Design review of a minibinder against clostridial MinC

The target is the probable septum site-determining protein MinC from Clostridia: MSKELINIKGTRNGLVFYFNTKEGSFKEIQDILKEKFQESKGFFSDAKFIISPDNDLDEQQVKIIEEIILSNGLIKGQENKGTSHKGAPAPSFQVNDQTEYFTAVDNAVLISRSLRSGQKIYINGHAVIRGDVNPGAQVIATGSIVVMGTFRGLAHAGVHGDETAFVMAYRLRPTQIGIADKLSRSPENKEEAGYPEIAFVMDNHIVVEPFHTSRRKAVNL

The starting design is a minibinder of 67 residues: MNEEEQEKKLKEIEKKAEKVEEGDEEGLASLASMIIDFLQESRNLNYEIKSRLKKVLRKFFKLFKKQ

The predicted pose of the binder on its target:
Amino acid sequence: MSKELINIKGTRNGLVFYFNTKEGSFKEIQDILKEKFQESKGFFSDAKFIISPDNDLDEQQVKIIEEIILSNGLIKGQENKGTSHKGAPAPSFQVNDQTEYFTAVDNAVLISRSLRSGQKIYINGHAVIRGDVNPGAQVIATGSIVVMGTFRGLAHAGVHGDETAFVMAYRLRPTQIGIADKLSRSPENKEEAGYPEIAFVMDNHIVVEPFHTSRRKAVNL
Amino acid sequence: MNEEEQEKKLKEIEKKAEKVEEGDEEGLASLASMIIDFLQESRNLNYEIKSRLKKVLRKFFKLFKKQ
């Protein structure tokens, strides 16, 4: 197994790029970075980013790397070190070789299969899974996530900050839900609902409700 | 989005849902996208629109259920 020269972490404040300059040349790092962006099919576009200072890149090399990242539609962010938030835990993710990327042609990608443990699906757009999502599987999207069967894995909608994104499933039984920078974990002993549920952001928290009783509108029904 | 726009988009969604139910498998992603956009863009849905949307979603989820 080759040493990973580039690691990309999704954090509350955007993407953090780590470059292993001790194990790889600058040319190798450049080439691999370009390959990762091609593989991602636009998943990272519009994301904020920073470059971790833990590397041996000189000023010109950093500029070259930044130009590659910016040319792929990312936005240079602020250093998040030293002013970390103290609030609720935030969702995060790690890019690895097992990640499958999809991009929507018309806003949504339909994936007509169930997902198994260990599978990671990253979607540029809305994700629609015609299938089940089993424990240990992950679905991460820049938009909303809809699972037509039972969702038991990890979901992260609006990954680049879209707080209007939601997660909806025929049966919503996740281990964890992220929407934008908000995180929710399921209670251990939650009884299975017999109806579809939607998870969305309200008042800076993720709420999970029966779909038919949406709370976006305050009503006495 | 105002109520007139909500009505127009919901009619389009209902029409698309009928075609998908009749066998337009290729339209499923488009239907889902229209539903998602409607849910993200709409505020203050009146009772009639909510009821119609719930019917569409019931049909939508049945497209996967084993029965």

The site is a largely hydrophobic surface formed mostly by the target's strands, including Leu110, Val128, Val146 and Met168, with Met148, Phe166 and Phe211 alongside. The binder lays its second and third helices across it. Among the polar contacts, binder Glu25 forms a salt bridge with target Arg130. All structures and binding outcomes here come from computation, with no experimental measurement behind them. Each trial mutates the best binder so far, called the reference, and is compared with it.

Trial 1 puts alanine in place of Ser33 and tryptophan in place of Phe60 in the starting design. Ser33, on the second helix, grazes the target around Asp106, while Phe60, on the third, rests on target Val146 and Met148. Computed binding goes down, and neither mutation is kept. Trp60 also reaches target Met168, but the binder shifts: its Gln67 meets target Arg130, while Glu25 loses its salt bridge and Leu28 leaves target Arg130 and Met148. The larger ring may push the binder out of position, though its effect is not isolated.

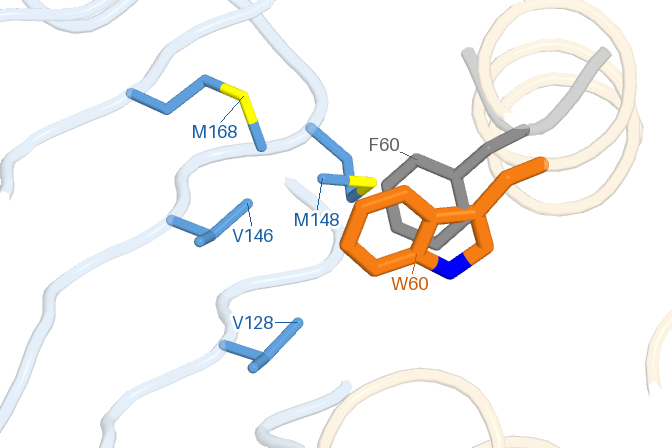
Tryptophan in place of Phe60 near target Val146, Met148 and Met168, with the old side chain gray, the new one orange and target residues blue. The close-ups each come from a single predicted structure, whose polar contacts are dashed; the description keeps to bonds found in a majority of the models.

Trial 2 puts asparagine in place of the lightly engaged Ser33 and glutamine in place of Leu57, which lies on the third helix against target Met168 and Phe211. The variant is far less likely to bind, by the model, and is dropped. It has no reliable placement on the target. Burying a polar amide between methionine and phenylalanine is a plausible cost, although Asn33 could contribute.

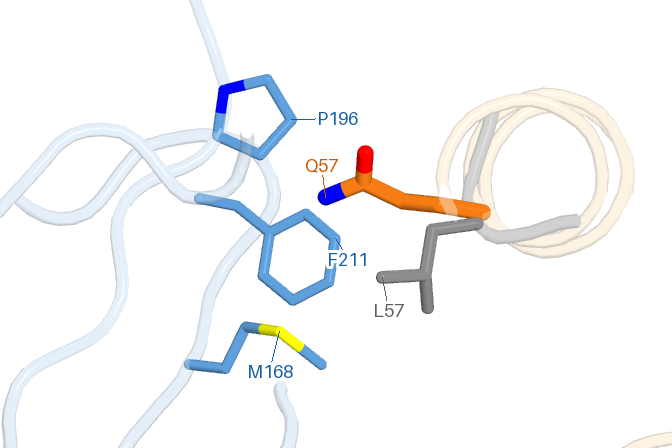
Glutamine in place of Leu57, laid onto the reference pose beside target Met168, Pro196 and Phe211.

Trial 3 tries leucine in place of Ser42 and tyrosine in place of Lys50. Ser42 sits in a loop without lasting target contact, and Lys50, on the third helix, just brushes target Ser214. Computed binding goes down sharply, so the reference stands. No dependable complex emerges, and the sparse original contacts do not explain why.

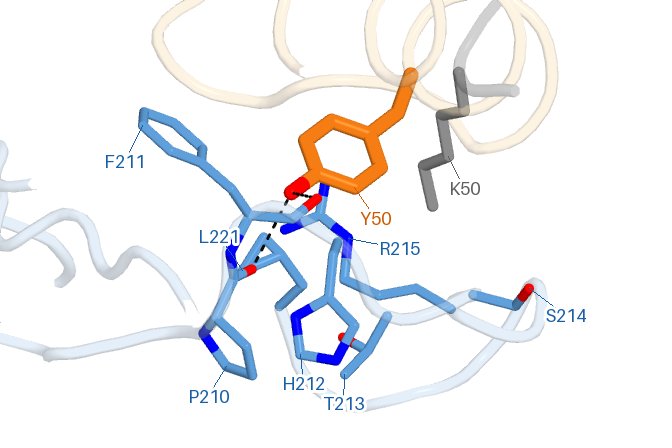
Tyrosine in place of Lys50, with target Phe211, His212, Thr213 and Ser214.

Trial 4 changes the second helix, with histidine in place of Ala32 and serine in place of Gln40. Ala32 sits against target Val128; Gln40 hydrogen-bonds to target Ser144 and Thr164 and leans on Phe166. By the model, this variant is much less likely to bind, and it is set aside. Its position on the target is uncertain. Histidine may be too large for the space alanine fills, but the shorter side chain at 40 could also matter.

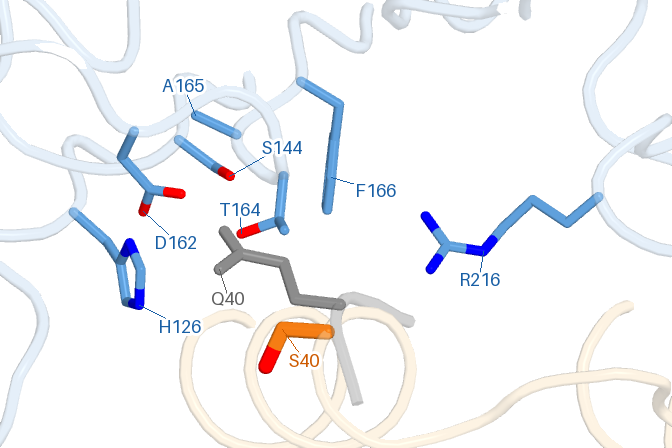
Serine in place of Gln40, laid onto the reference pose near target Ser144, Thr164 and Phe166.

Trial 5 puts isoleucine in place of Leu39 and leucine in place of Gln40. Leu39 touches target Phe166, Met168 and Phe211, next to the hydrogen bonds that Gln40 makes. Computed binding goes up, and the variant becomes the reference. Ile39 keeps target Phe166 and Met168, Leu40 lies against target Thr164 and Phe166 without hydrogen bonds, and binder Ala29 gains contact with target Leu110. The new pair may seat the helix better around the target's phenylalanine ring, but neither mutation can be credited alone.

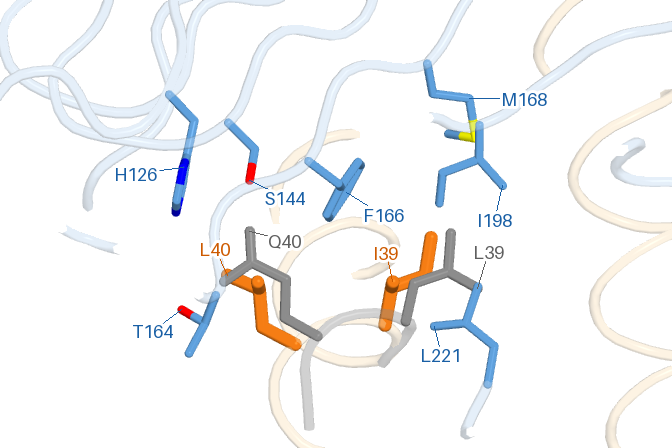
Isoleucine in place of Leu39 and leucine in place of Gln40, with target Thr164, Phe166 and Met168.

Trial 6 brings lysine in place of Ser30 and tyrosine in place of Phe64. Ser30, on the second helix, touches target Val105. Phe64, just past the third helix, lies against target Arg130, Gly131, Asp132, Met148 and Gly149. The result is more likely to bind, by the model, and both mutations join the reference. The old contacts persist, while Lys30 adds a salt bridge to target Asp106 and Tyr64 a hydrogen bond to target Asp132. Binder Glu25 and Ser33 also gain hydrogen bonds, to target Ser112 and Asp106 respectively. Adding polar partners without sacrificing packing probably helps, though each mutation's share is unknown.

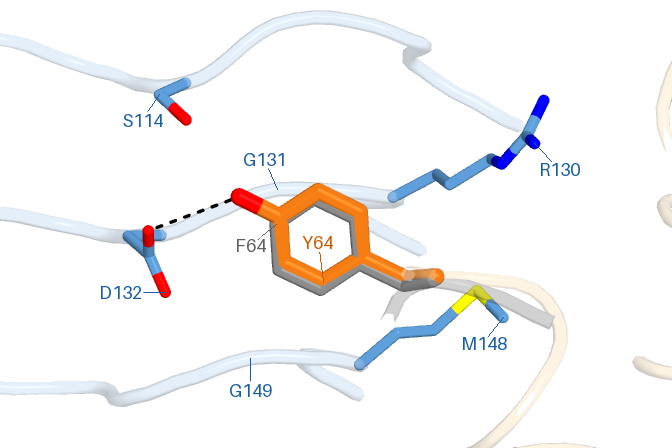
Tyrosine in place of Phe64, with target Arg130, Gly131, Asp132 and Met148.

Trial 7 puts isoleucine in place of Leu28 and glutamate in place of Leu40, both on the second helix. Leu28 contacts target Leu110, Arg130 and Met148, and Leu40 rests on target Phe166. Computed binding is about level, and the reference stays. Ile28 keeps the same partners. Glu40 hydrogen-bonds to target Ser144 but approaches the negative charge of target Asp162, so gain and repulsion may cancel. A salt bridge that the reference makes from binder Glu26 to target Arg12 is also lost.

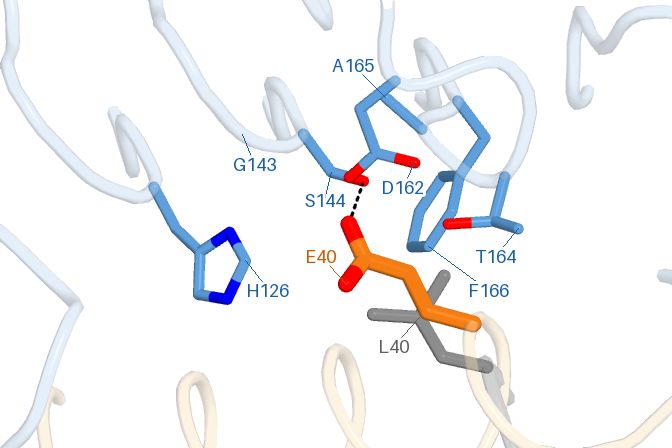
Glutamate in place of Leu40, with target Ser144, Asp162, Thr164 and Phe166.

Trial 8 tries glutamate in place of Asn44, in the loop, and leucine in place of Tyr47, on the third helix. Neither original residue holds a contact with the target. The variant is about as likely to bind, by the model, and is not adopted. The replacements also stay clear of the target, which probably explains the tolerance.

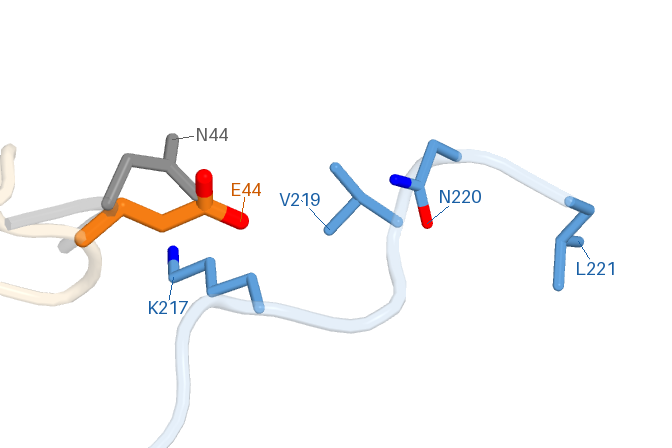
Glutamate in place of Asn44, with target Lys217, Val219 and Asn220.

Trial 9 puts valine in place of Ala29 and lysine in place of Ala32. These second-helix alanines face the target, the first at Thr103, Val105 and Leu110, the second at Val128. Computed binding goes down steeply, and both mutations are discarded. No trustworthy bound arrangement is found. The helix likely lies too close to the strands for extra bulk, and lysine would also bring a charge onto a hydrophobic surface.

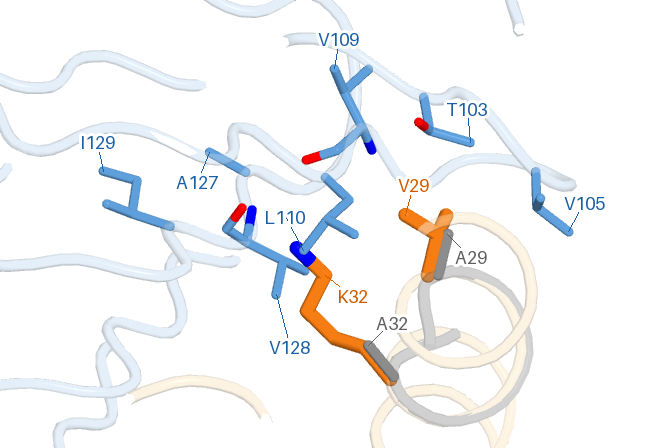
Valine in place of Ala29 and lysine in place of Ala32, laid onto the reference pose by target Val105, Leu110 and Val128.

Trial 10 has glycine in place of Glu22, a loop residue that skims target Arg130, and asparagine in place of Ala29, which meets target Thr103, Val105 and Leu110. The model finds this variant far less likely to bind, leaving the reference unchanged. The binder cannot be placed with confidence. Crowding at 29 would fit both this trial and the previous one, although glycine might also loosen the loop.

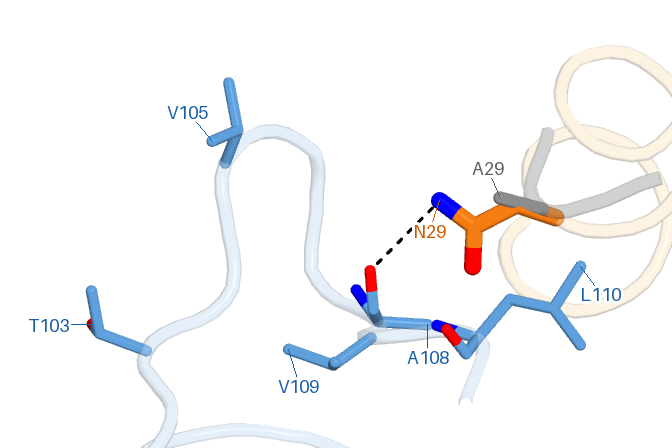
Asparagine in place of Ala29, with target Thr103, Val105 and Leu110.

Trial 11 pairs glutamate in place of Leu40 with aspartate in place of Arg43. Leu40 touches target Phe166, while Arg43, in the loop, only just reaches target Asn220. Computed binding hardly moves, and neither is kept. Asp43 makes no lasting contact, and Glu40 again bonds to target Ser144 near Asp162. Lost contacts, including binder Glu26 with target Arg12 and binder Ile39 with target Met168, may help offset that bond.

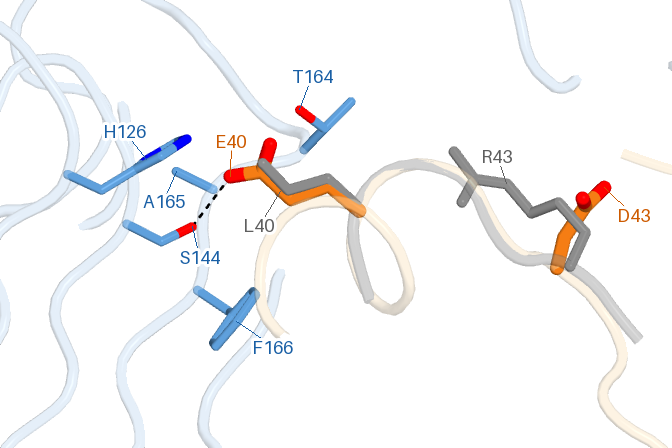
Glutamate in place of Leu40 and aspartate in place of Arg43, with the reference laid onto the new pose near target Ser144 and Phe166.

Trial 12 combines glutamate in place of Leu40, beside target Phe166, with glutamate in place of Lys54, which lies on the third helix against target His212. By the model, binding is about equally likely, so the reference holds. Glu54 keeps that contact and adds hydrogen bonds to target Thr213, while Glu40 repeats its trade-off and the same contacts are lost elsewhere. Extra hydrogen bonds may yield little when they replace bonds to water.

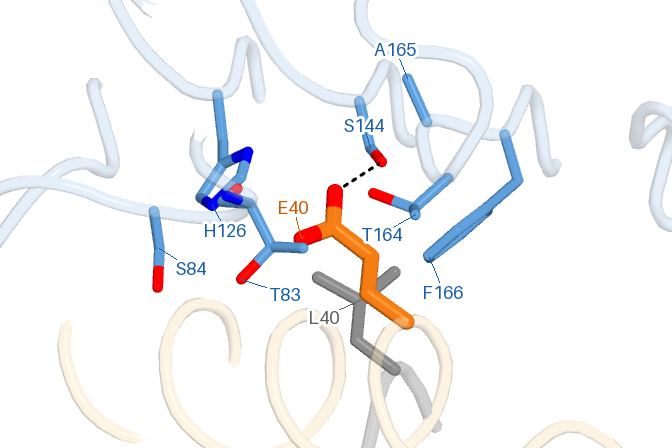
Glutamate in place of Leu40, with target His126, Ser144, Thr164 and Phe166.

Trial 13 alters two loop positions, with alanine in place of Glu22 and valine in place of Leu45. Glu22 grazes target Arg130, and Leu45 has no regular target partner. Computed binding stays much the same, and the pair is not carried forward. The replacements are just as peripheral, although binder Arg43 gains a hydrogen bond to the backbone of target Thr164. The charge at 22 appears dispensable.

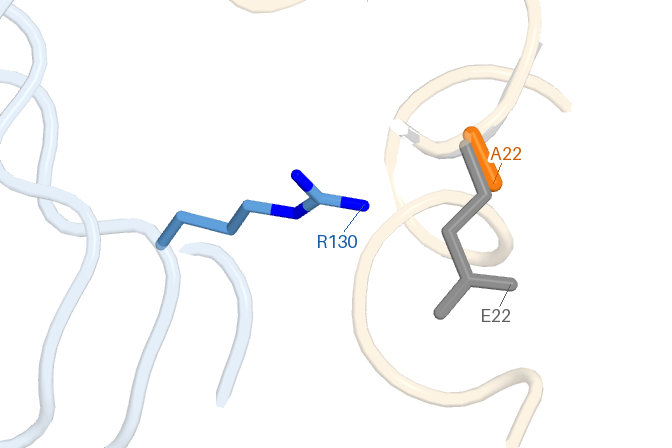
Alanine in place of Glu22, with target Arg130.

Trial 14 puts phenylalanine in place of Leu53 and tyrosine in place of Phe61, both on the third helix. Leu53 touches target Phe211; Phe61 nestles among target Met148, Met168, Ala169, Tyr170 and Pro196. There is no clear change in computed binding, and the reference remains. Phe53 has no stable contact, while Tyr61 keeps its partners except Met168. This suggests that the contact at 53 is minor and that either ring can serve at 61.

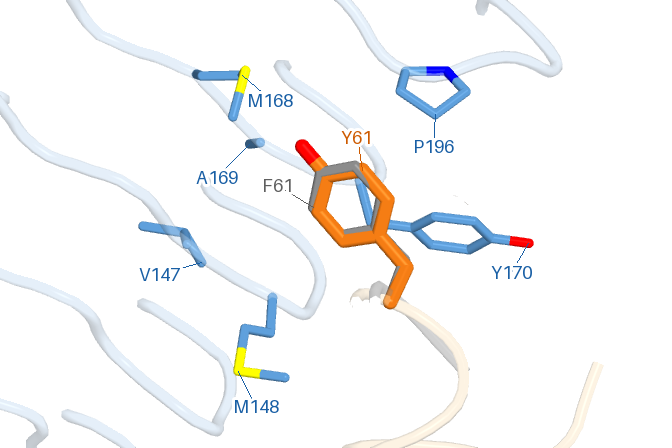
Tyrosine in place of Phe61, with target Met148, Ala169, Tyr170 and Pro196.

Trial 15 tries methionine in place of Leu53, next to target Phe211, and asparagine in place of Tyr64, which covers the target loops at Gly131 and Gly149 and bonds to Asp132. The variant is roughly as likely to bind, by the model, and is not retained. Met53 loses steady contact. Asn64 gives up most of the ring's contacts but hydrogen-bonds to the backbone of target Gly131 and Met148, which may compensate.

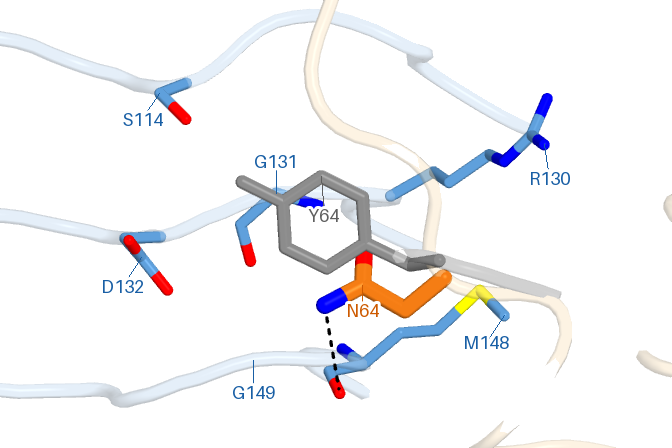
Asparagine in place of Tyr64, with target Gly131, Asp132 and Met148.

Trial 16 puts lysine in place of Arg43, which brushes target Asn220, and methionine in place of Leu63, a third-helix residue whose backbone hydrogen-bonds to target Arg130. Computed binding holds steady, and the reference is kept. Both contacts survive, presumably because lysine preserves the charge and a backbone bond depends little on the side chain.

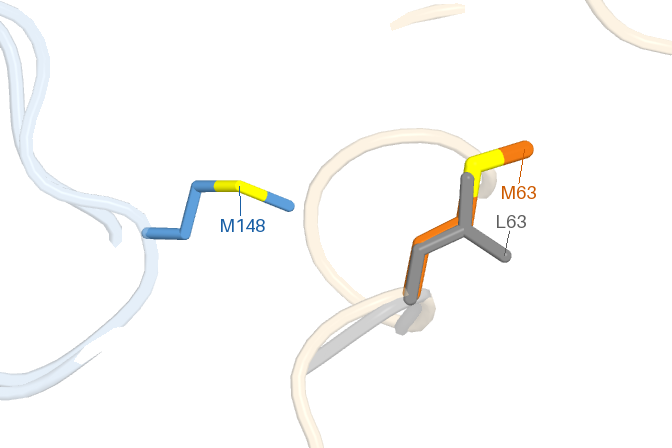
Methionine in place of Leu63, with target Met148.

Trial 17 brings histidine in place of Glu22 and glutamine in place of Lys50. The originals make glancing contact with target Arg130 and Thr213 respectively. The model finds binding about as likely as before, and neither mutation is adopted. His22 still skims target Arg130, and Gln50 brushes target His212 and Ser214, contacts probably too slight to matter.

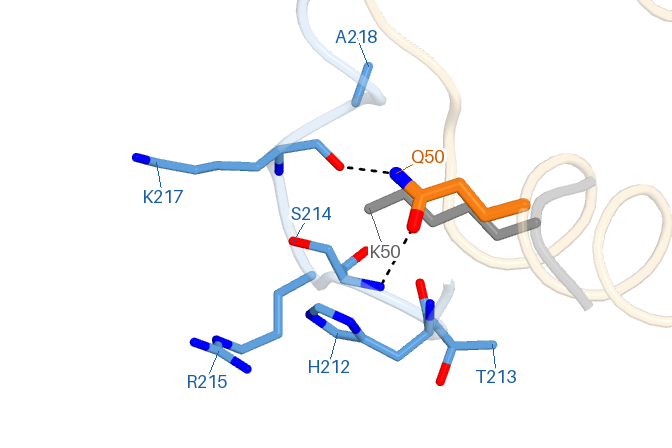
Glutamine in place of Lys50, with target His212, Thr213 and Ser214.

The best design overall comes from trial 6 and carries Lys30, Ile39, Leu40 and Tyr64. By the model, it is far more likely to bind than the starting design, and its interface is predicted with confidence.

Its sequence is: MNEEEQEKKLKEIEKKAEKVEEGDEEGLAKLASMIIDFILESRNLNYEIKSRLKKVLRKFFKLYKKQ

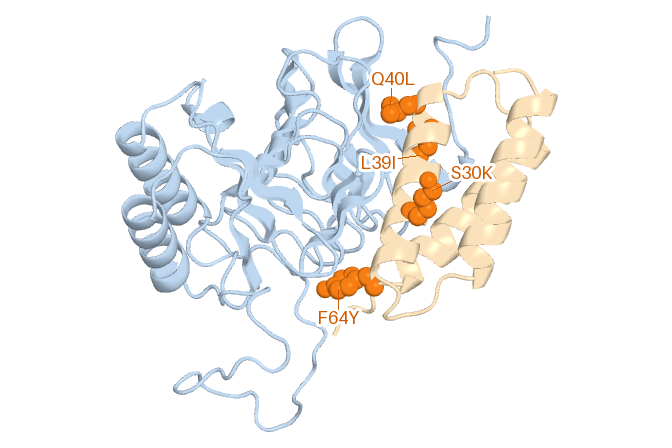
The whole final complex, with the target pale blue, the binder pale orange and side chains that differ from the start as orange spheres.

The predictions favor a binder that covers MinC's hydrophobic surface with two closely fitted helices. On the second helix, that means aliphatic side chains at 28, 36 and 39, spanning target Leu110, Met148, Val146, Phe166 and Met168, and alanines at 29 and 32, facing target Leu110 and Val128. On the third, it means leucine at 57 against target Met168 and Phe211, phenylalanine at 60 against target Val146 and Met148, and phenylalanine or tyrosine at 61 by target Tyr170 and Pro196.

Around that core, the favored design pairs charges: binder Glu25 with target Arg130, binder Glu26 with target Arg12, and binder Lys30 with target Asp106. Position 40 accepts leucine or glutamate against target Phe166, and position 64 can engage the target's loops with either tyrosine or asparagine. Binder positions 43, 44, 45, 47, 53, 54 and 63 tolerate the replacements tried but offer no predicted gain.

The predictions argue against larger side chains at 29 and 32, a polar residue at 57, tryptophan at 60, and the combination of leucine at 42 with tyrosine at 50. Every trial changes two residues, so these cautions about single positions remain inferences.